# Designing a minibinder against a DUF3486 family protein

The target was a DUF3486 family protein from Hyphomicrobiales.

Target sequence: MTLNIDDYDDYVDQDIRLIILRALAAEDNGAMHEGRLEIELKRFGYSKTREYIRNQLTFLEKTAGAVRNIVSGTVMVATIRKAGRAHLDRAQFLEGVKRPADPD

Starting binder sequence: MEEEFRKIFEELLKEFGFEPVRFYRKEKNGLYYFKFERNGKRYRSPGFGDSELKEFRDFLYHRLKELAEEQ

Here is the predicted structure of the unmutated complex.
Amino acid sequence: MTLNIDDYDDYVDQDIRLIILRALAAEDNGAMHEGRLEIELKRFGYSKTREYIRNQLTFLEKTAGAVRNIVSGTVMVATIRKAGRAHLDRAQFLEGVKRPADPD
Amino acid sequence: MEEEFRKIFEELLKEFGFEPVRFYRKEKNGLYYFKFERNGKRYRSPGFGDSELKEFRDFLYHRLKELAEEQ
Repeated sequence: MTLNIDDYDDYVDQDIRLIILRALAAEDNGAMHEGRLEIELKRFGYSKTREYIRNQLTFLEKTAGAVRNIVSGTVMVATIRKAGRAHLDRAQFLEGVKRPADPD
Repeated sequence: MEEEFRKIFEELLKEFGFEPVRFYRKEKNGLYYFKFERNGKRYRSPGFGDSELKEFRDFLYHRLKELAEEQ
């Protein structure tokens, strides 16, 4: 089995983006700060830096249109938007985000 | 820890002239949430855990400062 490092990195990025959207959608107000996202990612076996998480949140906002980010002091907060929820509902898929498994 | 978060919430809102709307701890996940308002606008928070008091204080202080300066 040969794994291209770029293919693995793409898979990890897209998987993490899906995890982030799911974590946000589970919140009452659709929002989570980056420290809580770090905890969520660790639950799935991903240990990532703050910088990495902010890069993924930037992608989700600027490229995917799935979230809105704010920074207050040293804390970044992401809030899921309609497009992010539509991806999770399988209504309209976003480029660069892993697709949710088909519900049974 | 709930009382400590609540005191900070109430004190900072009073300092910047915002009205508290709601402060609660969600039993299912143990996170603290808060809502506040000023001039007919409502604001909601993400959840903060017991170990994130420093993040909570930093977020709320700067958020209130920024919002207060917009008026």

All structures, and all gains, losses and neutral effects, are computational estimates rather than measurements.

## S45N/E52D

The predicted effect of S45N/E52D was neutral. Binder loop residue 45 hydrogen-bonded to target N29 through the backbone, a bond that survived the swap. The shorter D52, also in a loop, stopped packing against target H33 but kept its hydrogen bond to that residue and its salt bridge to target R36. The starting design remained the running best.

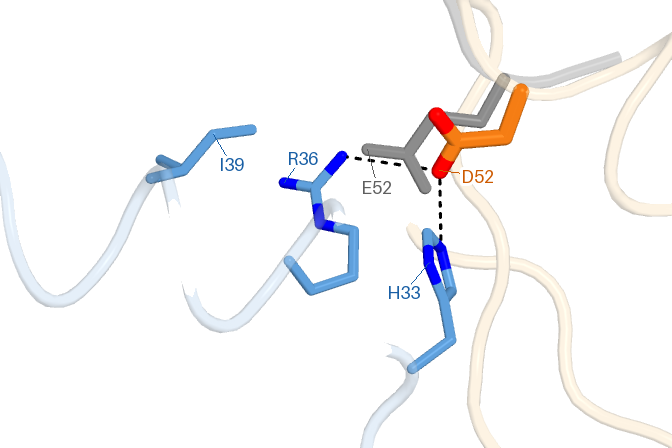
E52D beside target H33, R36 and I39, with the old side chain gray, the new one orange and target residues blue. These views use one predicted model apiece and draw its polar contacts as dashes; some don't hold up in repeat predictions, and the text doesn't count them.

## G47S/E52Q

With G47S/E52Q, computed binding fell sharply, and no reliable complex was modelled. Glutamine lacks the charge for a salt bridge with target R36. Binder G47 had only grazed target E27, H33 and R36, but serine might have crowded the loop or restricted its backbone. Either change could have been responsible.

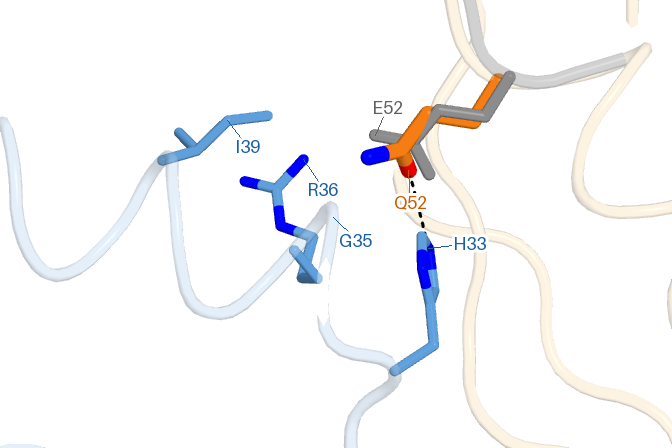
E52Q with target H33, G35, R36 and I39.

## P46E/E55M

P46E/E55M was predicted to be strongly deleterious, leaving the binder's placement uncertain. Its loop residue P46 had rested on target A31, M32 and V77, a nonpolar patch poorly suited to a charged glutamate. That seemed the likelier problem, although E55, in helix 2 against target V75, was replaced too.

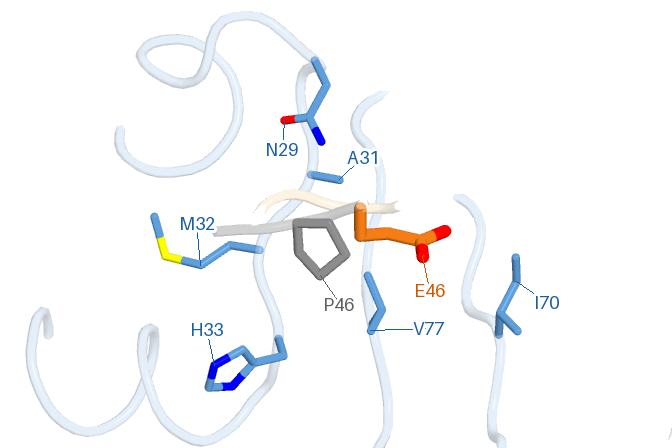
P46E with target N29, A31, M32, H33, I70 and V77.

## Y24R/D58E

Y24R/D58E left computed binding about level. In the binder's first strand, R24 formed a salt bridge with target D28, which tyrosine had scarcely reached. In helix 2, E58 kept the hydrogen bonds to target T74 and added packing against G73 and T74. These extra contacts brought no predicted gain, and neither change was kept.

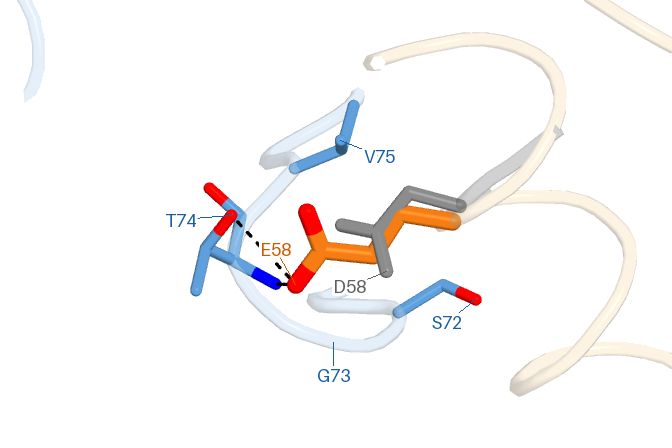
D58E with target S72, G73, T74 and V75.

## E52K/D58Y

The predicted effect of E52K/D58Y was strongly negative, with no dependable binding arrangement. In the earlier geometry, lysine would have faced the like charge of target R36, while a bulky tyrosine would have displaced the carboxylate bonded to target T74. Both could plausibly have hurt.

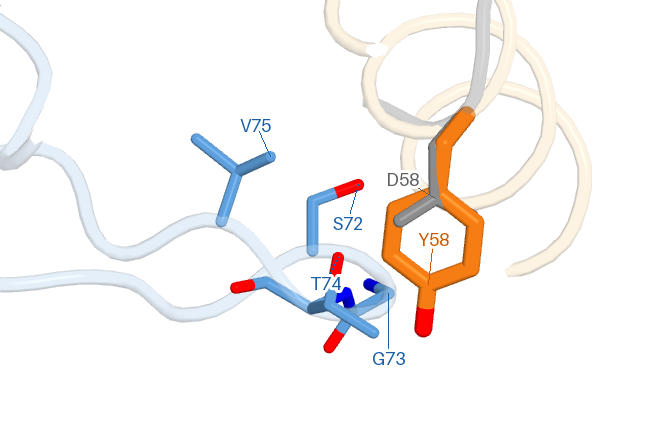
D58Y laid onto the earlier design's pose, with target S72, G73, T74 and V75.

## R44E/F59Y

R44E/F59Y improved the modelled interface and became the running best. In the binder's third strand, E44 hydrogen-bonded to target N29, where arginine had only packed. In helix 2, Y59 preserved phenylalanine's packing on target S72, V75 and V77 and its backbone hydrogen bond to S72. The new bond to N29 may have helped, but neither change was tested alone.

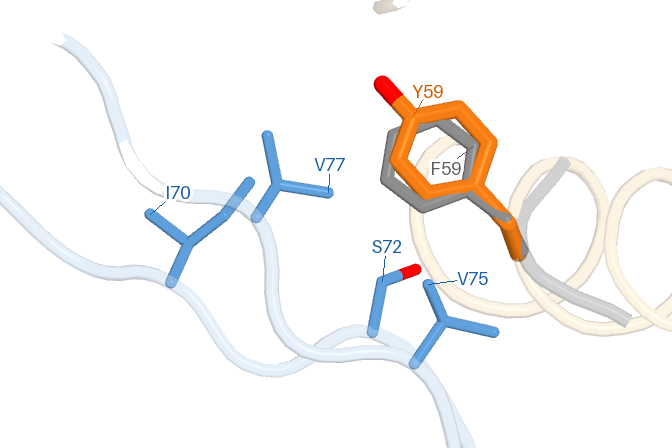
F59Y with target I70, S72, V75 and V77.

## F36W/D58E

F36W/D58E was predicted to be neutral and was not carried forward. Binder position 36, in the second strand, made no lasting target contact with either ring. E58 retained its hydrogen bonds to target T74 and packed against it, while binder Y59 and R63 lost their backbone hydrogen bonds to target S72. The gains and losses may have offset each other.

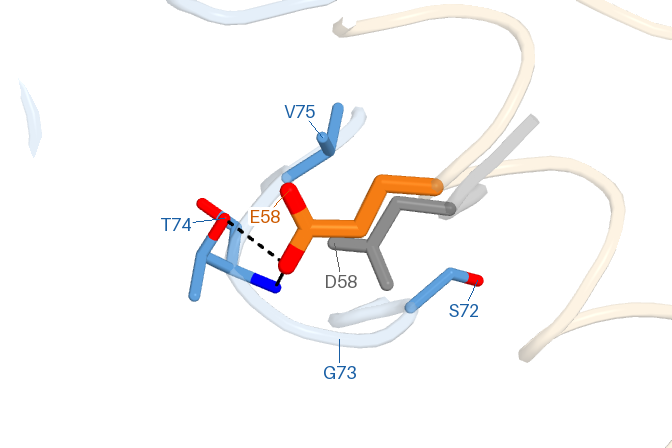
D58E with target S72, G73, T74 and V75.

## E52D/D58E

Computed binding hardly moved with E52D/D58E, so the running best stood. D52 again held target H33 and R36, and binder S51 gained a hydrogen bond to R36. E58 gave up the hydrogen bonds to target T74 and packed on G73 instead, suggesting some latitude in how this acid met the target loop.

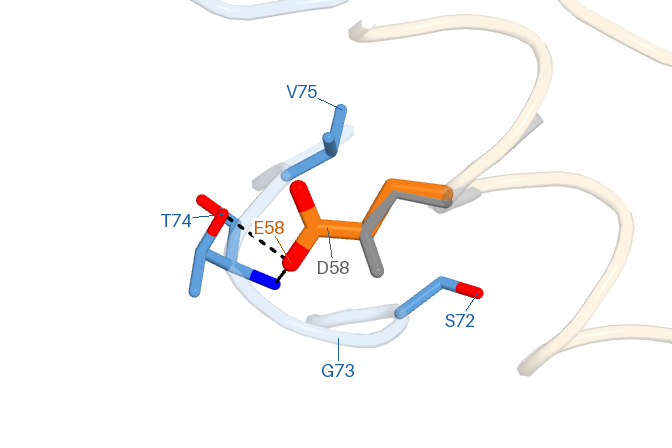
D58E with target S72, G73, T74 and V75.

## P46T/Y59F

P46T/Y59F was expected to be a much weaker binder and could not be placed with confidence. Phenylalanine at 59 had supported a modelled complex in the starting design, so suspicion fell mainly on P46T. Threonine may have reproduced neither proline's fit against target A31, M32 and V77 nor its stiffening of the loop.

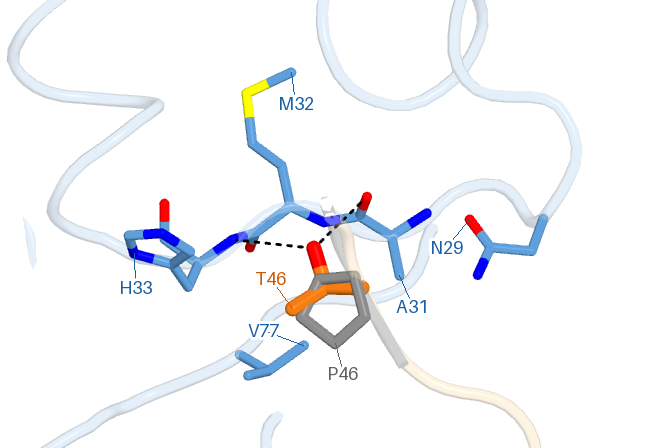
P46T with target N29, A31, M32, H33 and V77.

## Y59M/R63Y

Computed binding dropped steeply with Y59M/R63Y, and no convincing complex emerged. Flexible methionine replaced the ring lying on target S72, V75 and V77. One helical turn along, tyrosine replaced an arginine that had packed on target I70 and made a backbone hydrogen bond to S72. Either change could have spoiled the fit against this target strand.

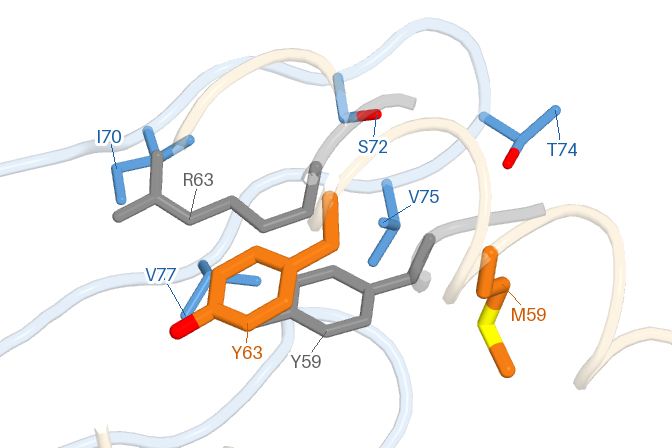
Y59M/R63Y with target I70, S72, T74, V75 and V77.

## L31Q/F48S

L31Q/F48S had a large negative predicted effect, leaving the binding mode unresolved. Binder L31, in the second strand, had packed on target R36, and loop residue F48 on target H33. Making both polar probably removed useful nonpolar cover from the two residues that binder E52 engaged.

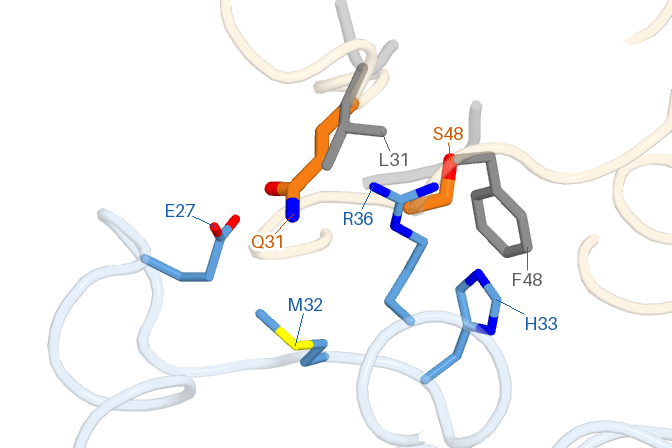
L31Q/F48S laid onto the earlier design's pose, with target E27, M32, H33 and R36.

## L31E/R63H

The modelled interface deteriorated greatly with L31E/R63H. E31 still packed on target R36 and gained a salt bridge to it, but lay close to the like-charged target E27. H63 kept the backbone bond to target S72 while losing the packing on I70. Binder Y33 also stopped packing on target E27, and binder E44 traded its hydrogen bond to target N29 for packing. Repulsion and lost contacts may have outweighed the new salt bridge.

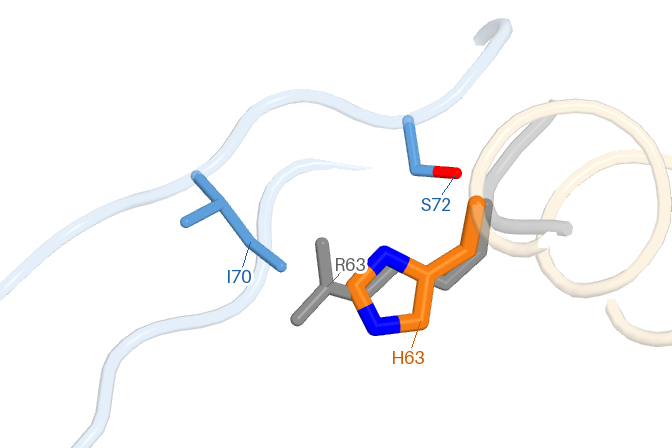
R63H with target I70 and S72.

## E55I/E66Q

Computed binding went up with E55I/E66Q, which became the running best. Both changes lay in helix 2. Isoleucine packed on target V75 as glutamate had, plausibly offering a better nonpolar match, and binder E44 gained packing on target N29. Position 66 had no persistent target contact before or after, though removing its charge could also have contributed.

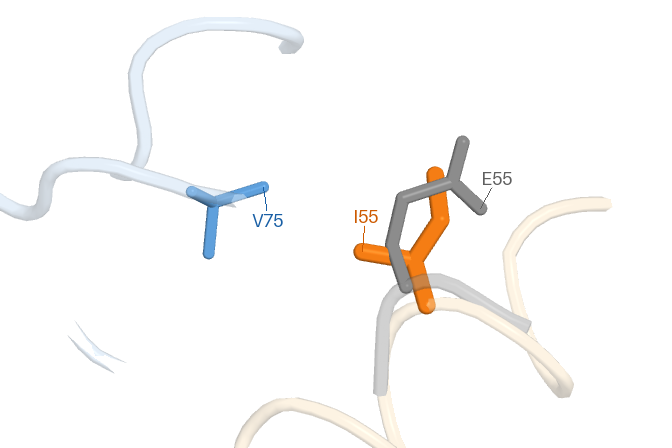
E55I with target V75.

## F9Y/D58E

F9Y/D58E was predicted to be deleterious. Binder position 9, in helix 1, made no stable target contact in either form. E58 kept the hydrogen bonds to target T74 but shifted its packing from G73 to T74, and binder E44 lost its hydrogen bond to target N29. Since earlier designs containing D58E had been neutral, an indirect effect of F9Y was possible but unproven.

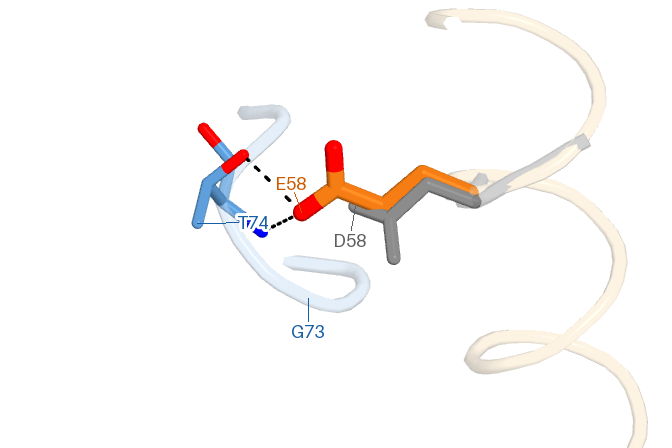
D58E with target G73 and T74.

## E44P/E52D

The predicted effect of E44P/E52D was neutral, and neither change was retained. P44 packed on target N29 without hydrogen-bonding to it, while D52 preserved the bonds to target H33 and R36. Binder D58 stopped packing on target G73, but binder Y24, K26 and Y33 gained contacts with target D28, perhaps compensating. The hydrogen bond from position 44 therefore appeared dispensable.

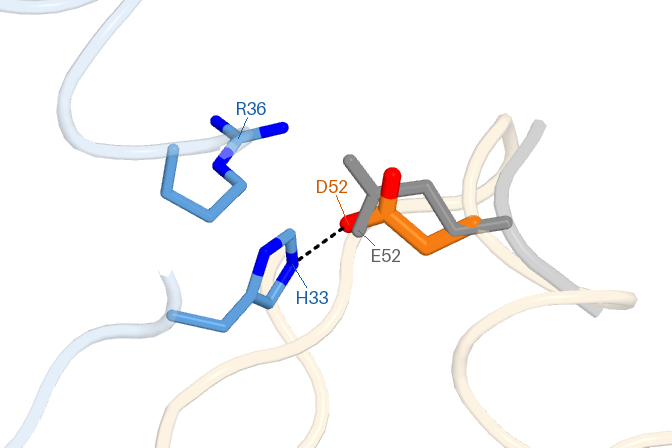
E52D with target H33 and R36.

## E44L/R63K

E44L/R63K was expected to bind far more weakly. Leucine kept only the packing on target N29, and lysine kept the backbone bond to target S72 but lost contact with I70. Because proline at 44 had been tolerated without the hydrogen bond, R63K was the stronger suspect, although leucine may have carried its own cost.

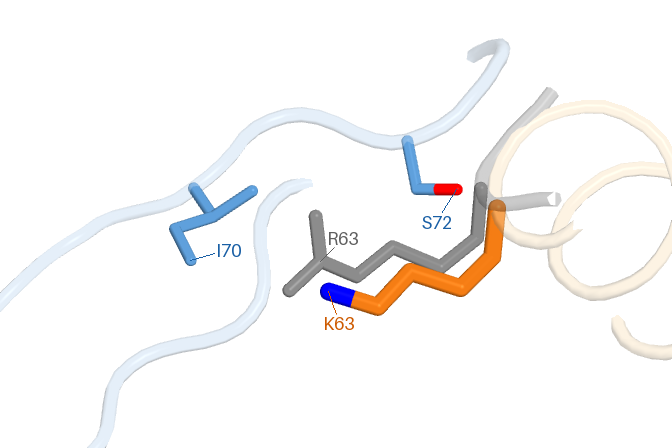
R63K with target I70 and S72.

## F16H/Y61A

F16H/Y61A made little difference to computed binding and was not kept. Neither binder position, 16 in helix 1 or 61 in helix 2, contacted the target consistently before or after, which probably explained why both aromatic residues could be replaced.

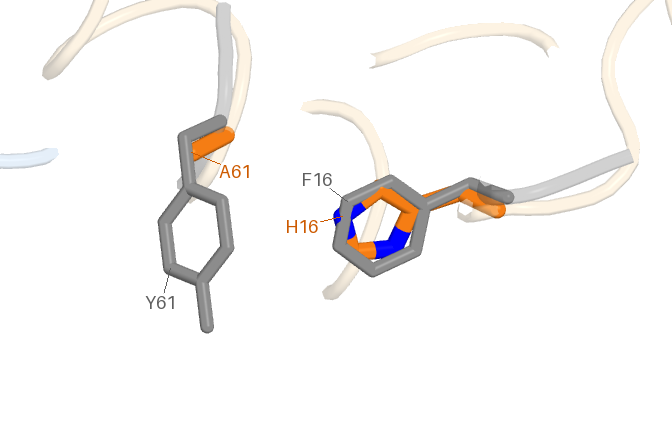
F16H/Y61A, with no target residue close enough to be drawn.

## I55K/Q66T

I55K/Q66T was predicted to be neutral, leaving the running best in place. K55 still packed on target V75, presumably through its hydrocarbon stem, despite approaching the like-charged target R50. Position 66 still made no regular target contact, and binder E44 and D58 lost their packing on target N29 and G73, respectively. The contacts did not explain this tolerance, but position 55 evidently did not need to be strictly nonpolar.

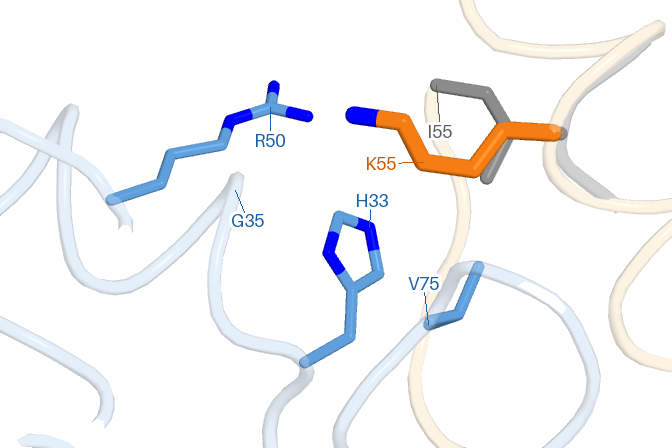
I55K with target H33, G35, R50 and V75.

## What the predictions favor

The best design overall carried R44E/E55I/F59Y/E66Q. Its interface was modelled with confidence, and it was expected to be a much stronger binder than the starting design.

Final binder sequence: MEEEFRKIFEELLKEFGFEPVRFYRKEKNGLYYFKFERNGKRYESPGFGDSELKIFRDYLYHRLKQLAEEQ

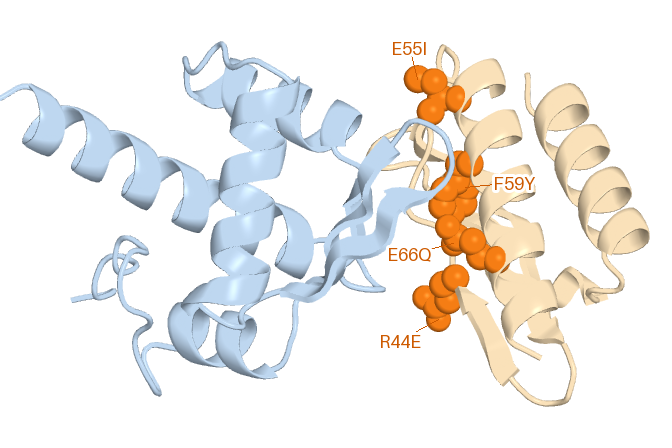
The final complex, with the target pale blue, the binder pale orange and side chains that differ from the start shown as orange spheres.

Because changes came in pairs, the preferences at single positions remain inferences. The predictions favored proline at binder position 46 against target A31, M32 and V77, an aromatic ring at 59 over target S72, V75 and V77, and arginine at 63 reaching target I70. Around target H33 and R36, they favored an acid of either length at binder position 52, flanked by nonpolar L31 and F48.

Other sites allowed more freedom. Binder position 58 suited an acid beside target G73 and T74, with no advantage for glutamate over aspartate. Position 44 accepted glutamate or proline against target N29, and position 55 accepted isoleucine or lysine against target V75. Binder K26, Y33, S45 and H62 completed the interface at target D28, E27, N29 and S72/G73, respectively, though of these only S45 was varied.

The predictions argued against removing or reversing the charge at binder position 52, making 31, 46 or 48 polar, losing the ring at 59, or replacing R63, even with lysine. They also cautioned against pairing an acid with target R36 where it would sit close to target E27.